Q: The target is an ester cyclase from Actinomycetes, with this sequence: MPDASITIEDSVEQGDTIWVRLRVQGTATGPFFGPPSGRRIDITLIDIARVVDGRIAEHWGVPDRFAILAQTGVLDHPNTSTE

The starting design is an 88-residue minibinder: MPIYVITIEIERGGRRTVITVRVTFPPFAAEDPDEDEDDEDEEEEEFEFPVGGATIRIRMRPPRRPKSPRAQVLLYLAAITIAILALA

The two are predicted to dock like this:
């Protein structure tokens, strides 16, 4: 994803943990985004971090994988052969 | 609204991938504008972590870094997220 863009939509702090709702936009070129289609993606992702002394000690990420599949065209052609 | 540009270097199995990420903060969550718009000191902060047999290096390049600790954490989270997505 050479043209990645992230927008920080919202964040909530609870104790030493930060929950962040991110908007990720870019061109789908990697295998995580399904077949290399060159399609644009615009997805939501939840990122969670435990912060100790201003440093990230632990990290969890939950991407909206259904949106990825829908936007990359995988759901349009579920039996598309690899060419 | 502040936009930060960071460079992510991902090294996996001798392969190197470089990703440039633009991170935009919303107005209500925007950190303070830099008091000094002219950040001429080039300071690269390198953050390295392993992910599934890969090593991810995150470098922030001038012209600016966020001044607040919260904004710095958010920026690192954005970089880690993109690096993980690029590896998967």
């Amino acid at each position: 994803m050479p043209d990645a863009s992230i927008t920080i939509e919202d964040s909530v702090e609870q104790g030493d943990t930060i929950w962040v709702r991110l908007r990720v936009q870019g061109t789908a070129t990697g295998p995580f985004f399904g077949p290399p289609s060159g399609r644009r993606i615009d997805i939501t992702l939840i990122d969670i971090a435990r912060v100790v002394d201003g440093r990230i000690a632990e990290h969890w990420g939950v991407p909206d994988r259904f949106a990825i599949l829908a936007q990359t065209g995988v759901l349009d052609h579920p039996n598309t052969s690899t060419e | 609204m502040p936009i930060y540009v960071i460079t992510i270097e991902i090294e996996r199995g001798g392969r190197r991938t470089v990703i440039t990420v633009r991170v935009t903060f919303p107005p209500f969550a925007a950190e303070d504008p830099d008091e000094d718009e002219d950040d001429e000191d080039e300071e690269e902060e390198e953050f390295e972590f392993p992910v599934g047999g890969a090593t991810i290096r995150i470098r922030m390049r001038p012209p600016r870094r966020p001044k607040s600790p919260r904004a710095q954490v958010l920026l690192y989270l954005a970089a880690i997220t993109i690096a993980i997505l690029a590896l998967a």

How does it sit?

A: Its second strand pairs with the target's backbone at Ala4, Ile6 and Ile8. Its second helix lies across the target's sheet, covering Ile18, Val20 and Ile56 and reaching the loop at Phe32. All structures and binding effects here are computed estimates, not measurements.

Q: In the first round, does I19Y/A78G/L85F gain or lose affinity?

A: It is predicted to lose affinity, with no reliable placement on the target. Binder Ile19 only grazed target Met1, but in the helix, Ala78 touched target Ile6 and Leu85 nestled against target Phe32, Phe33 and Leu45. Glycine may loosen the helix, or phenylalanine crowd that patch.

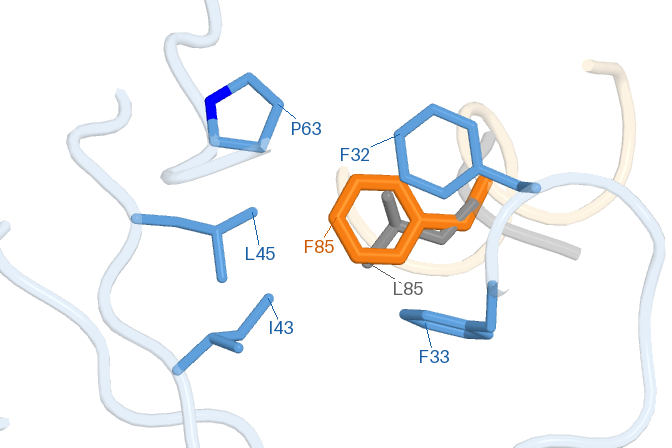
L85F near target Phe32, Phe33 and Leu45, with the old side chain gray, the new one orange and target residues blue. Here and below, any dashes link polar atoms that lie close in one sampled model; the description keeps to bonds found in a majority of the models.

Q: Does L74S/L77H/A78Y outperform the starting design?

A: No, it is predicted to underperform, again without a dependable pose. The binder's Leu74 and Leu77 covered target Ile8, Ile18, Val20 and Ile56. Polar replacements probably suit that greasy surface poorly, and tyrosine may be too large for Ala78's place.

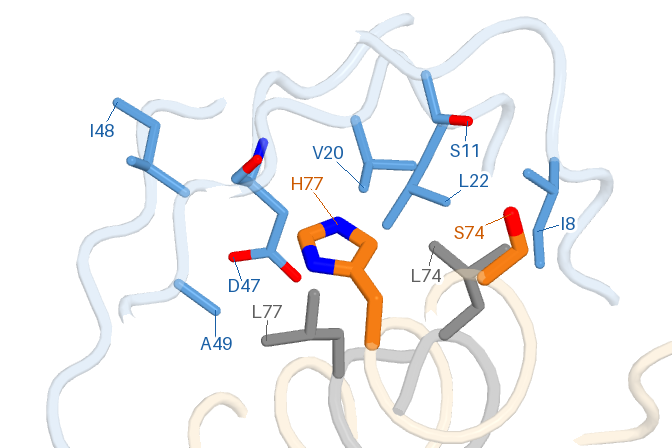
L77H and L74S, laid onto the earlier design's pose, near target Ile8, Val20 and Asp47.

Q: Would I19P/F25D/L85K bind more weakly or more strongly?

A: More weakly, the prediction suggests, and its position is uncertain. Charges replace binder Phe25, which touched target Ile8, and Leu85, in its hydrophobic patch. Proline also removes a backbone hydrogen-bond donor from the strand. Any of these could hurt.

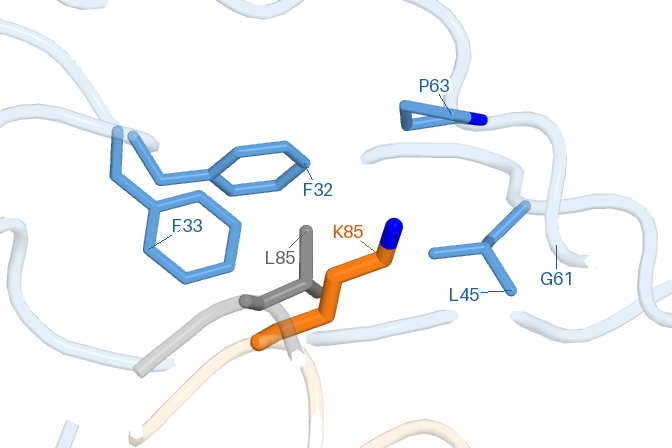
L85K near target Phe32, Phe33 and Leu45.

Q: Is binding diminished with F28R/A29L/L77I?

A: No, predicted binding is enhanced, making this the best design so far. Binder Phe28 rested against target Asp10; arginine instead hydrogen-bonds to the target's Glu9 backbone, despite the like charge of target Arg21 nearby. Binder Leu29 adds contact with target Ile8 and Asp10. In the helix, Ile77 trades target Ile56 and His59 for Ile18. The edits' separate contributions are unknown.

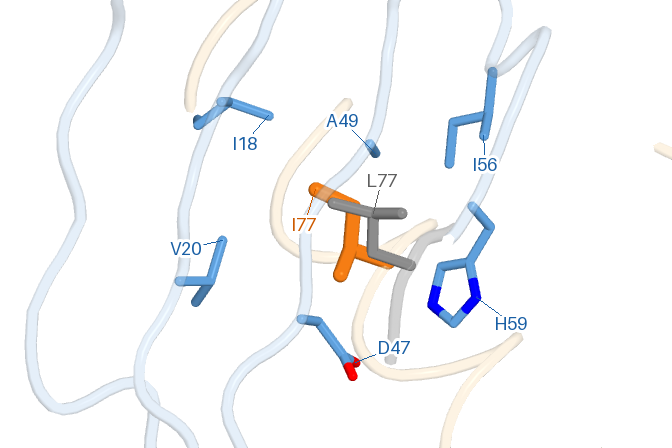
L77I among target Ile18, Val20, Asp47 and Ala49.

Q: Does F49L/I77K/T81I improve the fit?

A: No, modelled binding worsens, and no trustworthy pose emerges. Lysine puts a charge where binder Ile77 met target Ile18 and Val20, plausibly a costly burial. The binder also gives up Thr81's hydrogen bond to target Asp47 and the Phe49 ring beside target Ile56 and His59.

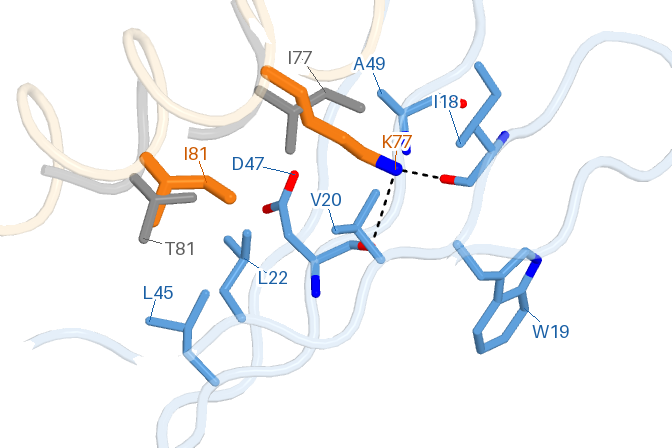
I77K and T81I near target Ile18, Val20, Leu45 and Asp47.

Q: Does T81G/A88Q gain or lose affinity?

A: It gains predicted affinity and becomes the best design so far. Binder Thr81's contacts with target Leu22, Leu45 and Asp47 go, but the backbone at Gly81 and Ile77 now hydrogen-bonds to target His59. Perhaps the missing side chain lets the helix settle differently. At the binder's tip, Gln88 exchanges alanine's contact with target Phe32 for a hydrogen bond to target Arg65.

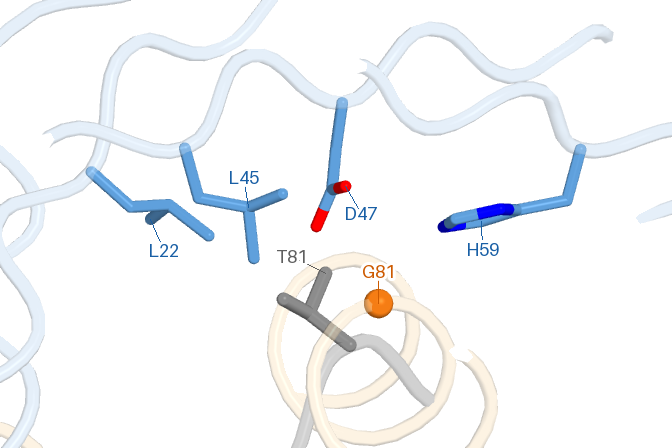
T81G near target Leu22, Leu45, Asp47 and His59.

Q: Does V18A/I19T/V23E outperform that design?

A: No, it is expected to underperform. Binder position 18 has no lasting target contact either way, while Thr19 keeps target Phe32 and adds a hydrogen bond to the target's Met1 backbone. Binder Glu23 touches target Ile6 and Ile8 as valine did, so a charge against these hydrophobic side chains is a possible cause.

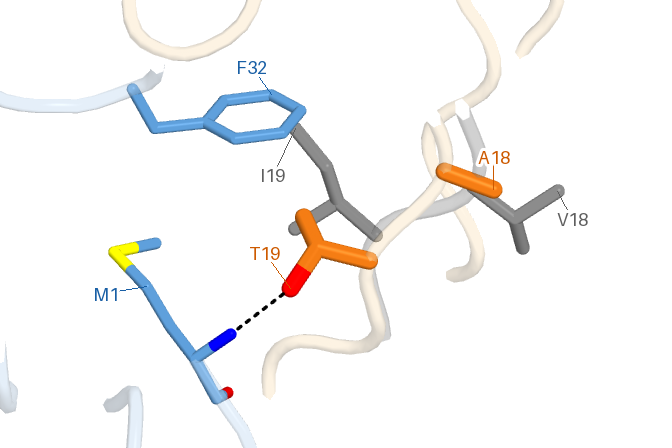
I19T and V18A with target Met1 and Phe32.

Q: Would R22T/F49Y/Y76Q bind more weakly or more strongly?

A: More strongly, by prediction, so it is now the best design so far. Binder Thr22 preserves the strand pairing, touches target Pro2 and hydrogen-bonds to target Ser5. On the binder's third strand, Tyr49 leaves target Glu58 and His59 for Arg55 and bonds to the target's Ile56 backbone. Binder Gln76, where tyrosine only brushed target Ile56, bonds to the target's Gly54 backbone. These polar contacts may share the credit.

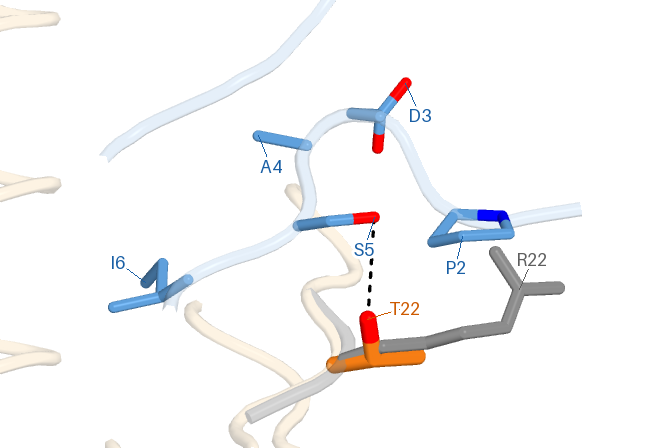
R22T alongside target Pro2, Ala4, Ser5 and Ile6.

Q: Is binding diminished with V21L/E48A/I84G?

A: No, predicted binding holds about steady, and the edits are not kept. Binder Leu21 touches target Ala4 and Ile6 as valine did. Binder position 48 bonds to target Arg55 through its backbone, which alanine can also do, and binder Ile84 had only skimmed target His59.

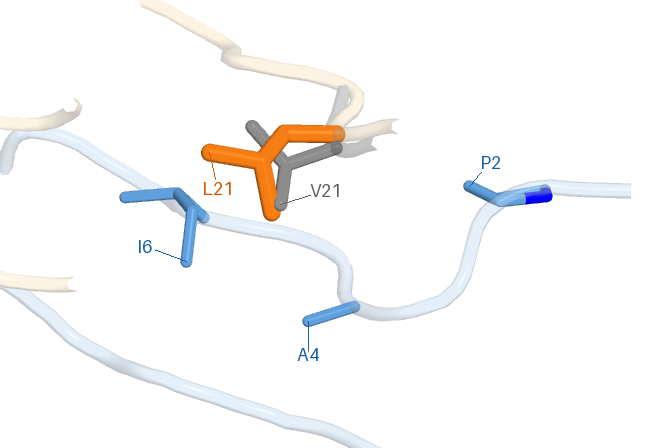
V21L beside target Pro2, Ala4 and Ile6.

Q: Does I19V/Y49L/A86L improve the fit?

A: No, computed binding worsens. Binder Val19 keeps target Asp3 but loses Pro31 and Phe32. Binder Leu49 loses tyrosine's hold on target Arg55 and Ile56, and the neighbouring backbone bond from binder Glu48 goes too. Binder position 86 touches target Phe32 either way.

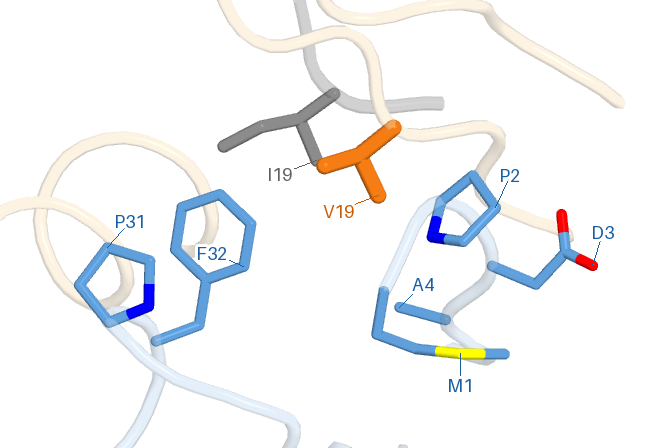
I19V near target Asp3, Pro31 and Phe32.

Q: Does V73L/A86L gain or lose affinity?

A: Neither; predicted affinity is conserved, and the best design so far stands. In the helix, Leu73 keeps target Val51 and swaps Gly54 for Ile18, while binder Gln76 loses its contacts. A86L appears tolerated, which points to the other two edits for the previous round's loss.

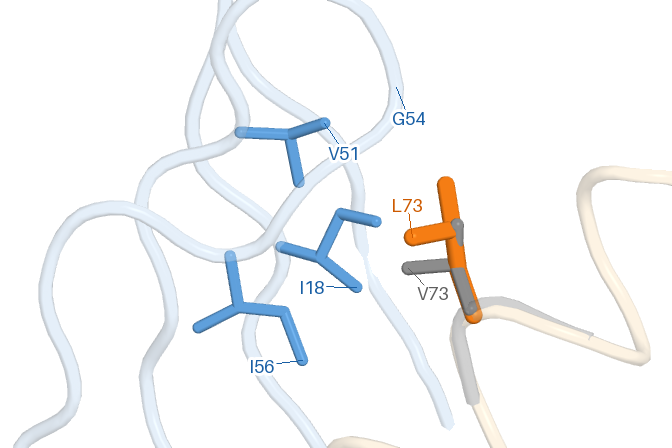
V73L among target Ile18, Val51 and Gly54.

Q: Does Y49L/I77L/I82L outperform the best design so far?

A: No, it underperforms in the prediction. Binder Leu49 again loses steady contact. Binder Leu77 retains target Ala49 and Ile56 but loses Ile18, Val20, Asp47 and the bond to His59, while binder Leu82 keeps target Ile6 and drops Val24. Thinner coverage of the sheet may explain it.

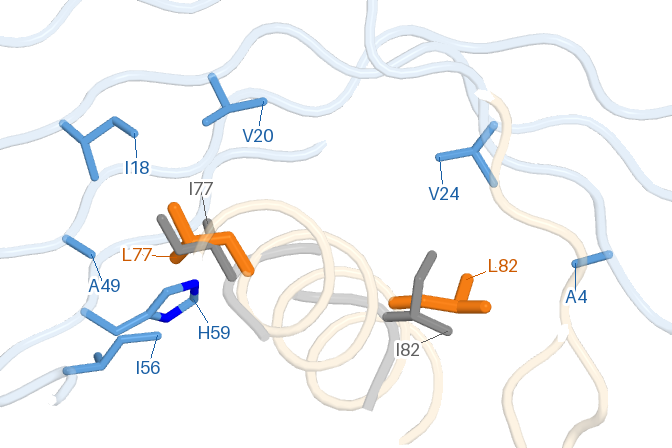
I77L and I82L near target Ile18, Val20, Val24 and Ile56.

Q: Would T20P/F25M/V73L bind more weakly or more strongly?

A: Probably neither; predicted binding is roughly equal, so nothing carries forward. Binder Pro20 forfeits threonine's backbone bonds to target Asp3, suggesting that this end of the pairing is dispensable. Binder Met25 still touches target Ile8, and binder Leu73 again reaches target Ile18.

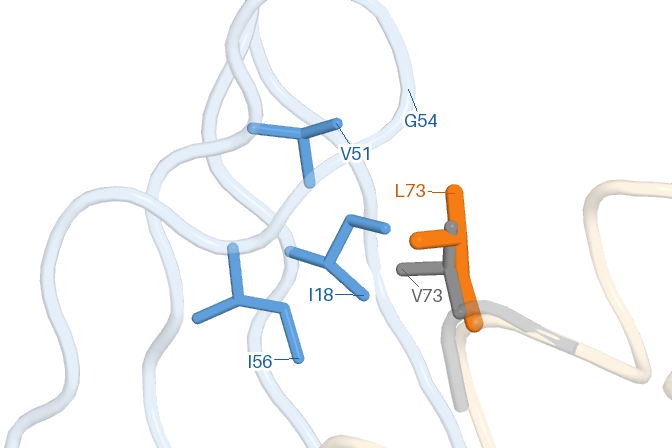
V73L near target Ile18, Val51 and Ile56.

Q: Is binding diminished with I19L/E48R/I77V?

A: No, expected binding is about the same, and these edits are left behind. Binder positions 19 and 48 keep their contacts. Binder Val77 loses target Ile18 and Val20 but retains Asp47, Ala49, Ile56 and the bond to His59. Valine branches near the backbone like isoleucine, which may suit this spot.

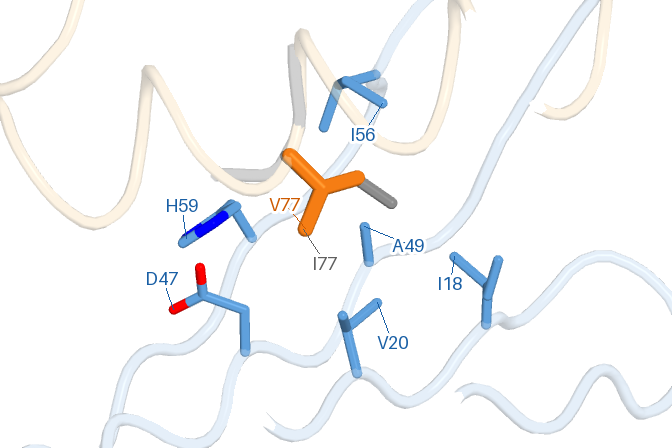
I77V near target Asp47, Ala49, Ile56 and His59.

Q: Does M1S/T20P/I82L improve the fit?

A: Yes, predicted binding improves, giving a new best design so far. Binder position 1 stays clear of the target, and Pro20 again gives up the bonds to target Asp3. Binder Leu82 keeps target Ile6 and trades Val24 for Phe32, while binder Ala78 gains target Ile6 and binder Leu85 gains target Ile68. Better helix seating is plausible, but I82L also appeared in a losing variant, so its role remains uncertain.

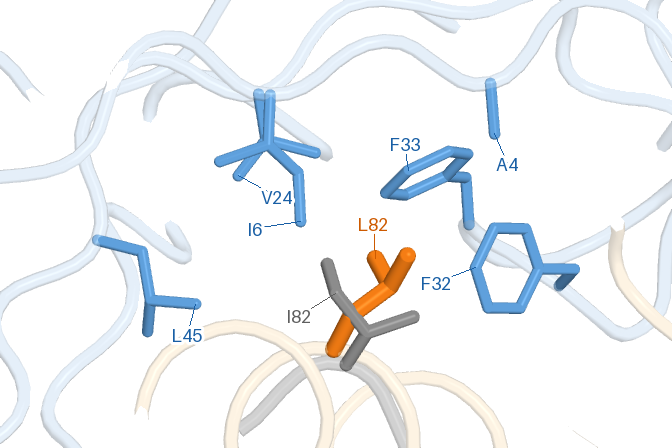
I82L among target Ile6, Val24 and Phe32.

Q: Does V73A/A78R/L82N gain or lose affinity?

A: It loses predicted affinity. Binder Ala73 loses target Gly54, and binder Asn82 loses target Phe32. Binder Arg78 bonds to the target's Ile6 backbone but brings bulk and charge where alanine met target Ile6 and Leu22. The binder's strand loses its pairing with target Ala4, perhaps through crowding.

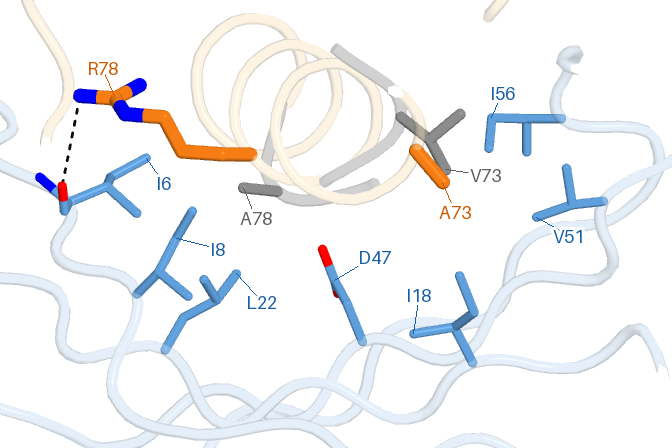
A78R and V73A near target Ile6, Ile8, Leu22 and Val51.

Q: Does F25I/P50R/I84D outperform the best design so far?

A: No, they are predicted to perform alike, and the edits are dropped. Binder Ile25 preserves the contact with target Ile8. The new charges at binder positions 50 and 84 make no lasting target contact, probably why they are tolerated.

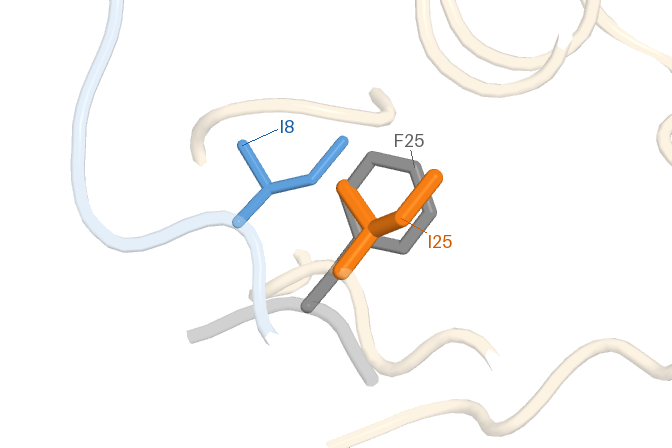
F25I beside target Ile8.

Q: Would D38G/I80V bind more weakly or more strongly?

A: Probably neither; modelled binding is similar, so neither edit stays. Position 38, in the binder's first helix, lies off the interface, and binder Val80 touches target Ile56 and His59 as isoleucine did.

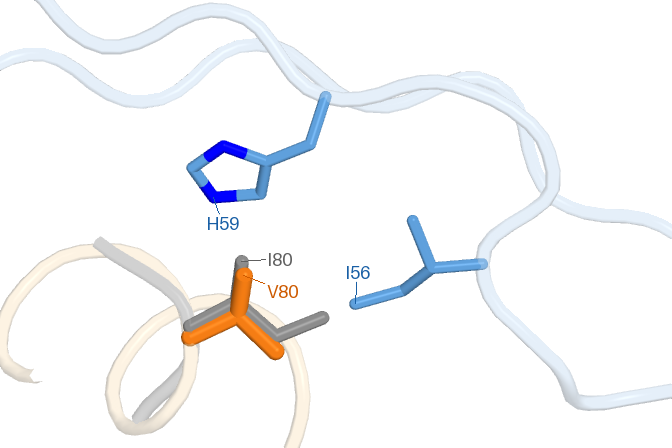
I80V beside target Ile56 and His59.

Q: Which design is best overall?

A: The one carrying M1S/T20P/R22T/F28R/A29L/F49Y/Y76Q/L77I/T81G/I82L/A88Q, with a confidently modelled interface and far better predicted binding than the start: SPIYVITIEIERGGRRTVIPVTVTFPPRLAEDPDEDEDDEDEEEEEFEYPVGGATIRIRMRPPRRPKSPRAQVLLQIAAIGLAILALQ

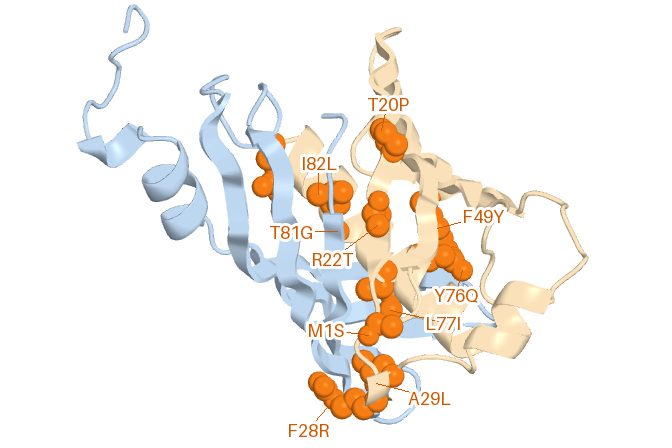
The final complex, with the target pale blue, the binder pale orange and side chains that differ from the start as orange spheres.

Q: What does this target want from a binder?

A: The predictions favor a strand paired with target Ala4, Ile6 and Ile8 through binder positions 22 and 24, with hydrophobic side chains at 21, 23 and 25. Along the binder's helix, they favor isoleucine or valine at 77 over the target's sheet, small residues at 78 and 81, and aliphatic ones at 73, 74, 80, 82 and 85.

Around that core, they favor polar partners: binder Tyr49 and Gln76 for the target's backbone at Ile56 and Gly54, binder Arg28 and Arg70 for target Asp10 and Glu13, and binder Gln88 for target Arg65.

Since edits came in groups, the cautions are inferences: avoid charges at binder positions 23, 25, 77 and 85, bulk at 78, and leucine in place of the aromatic ring at 49.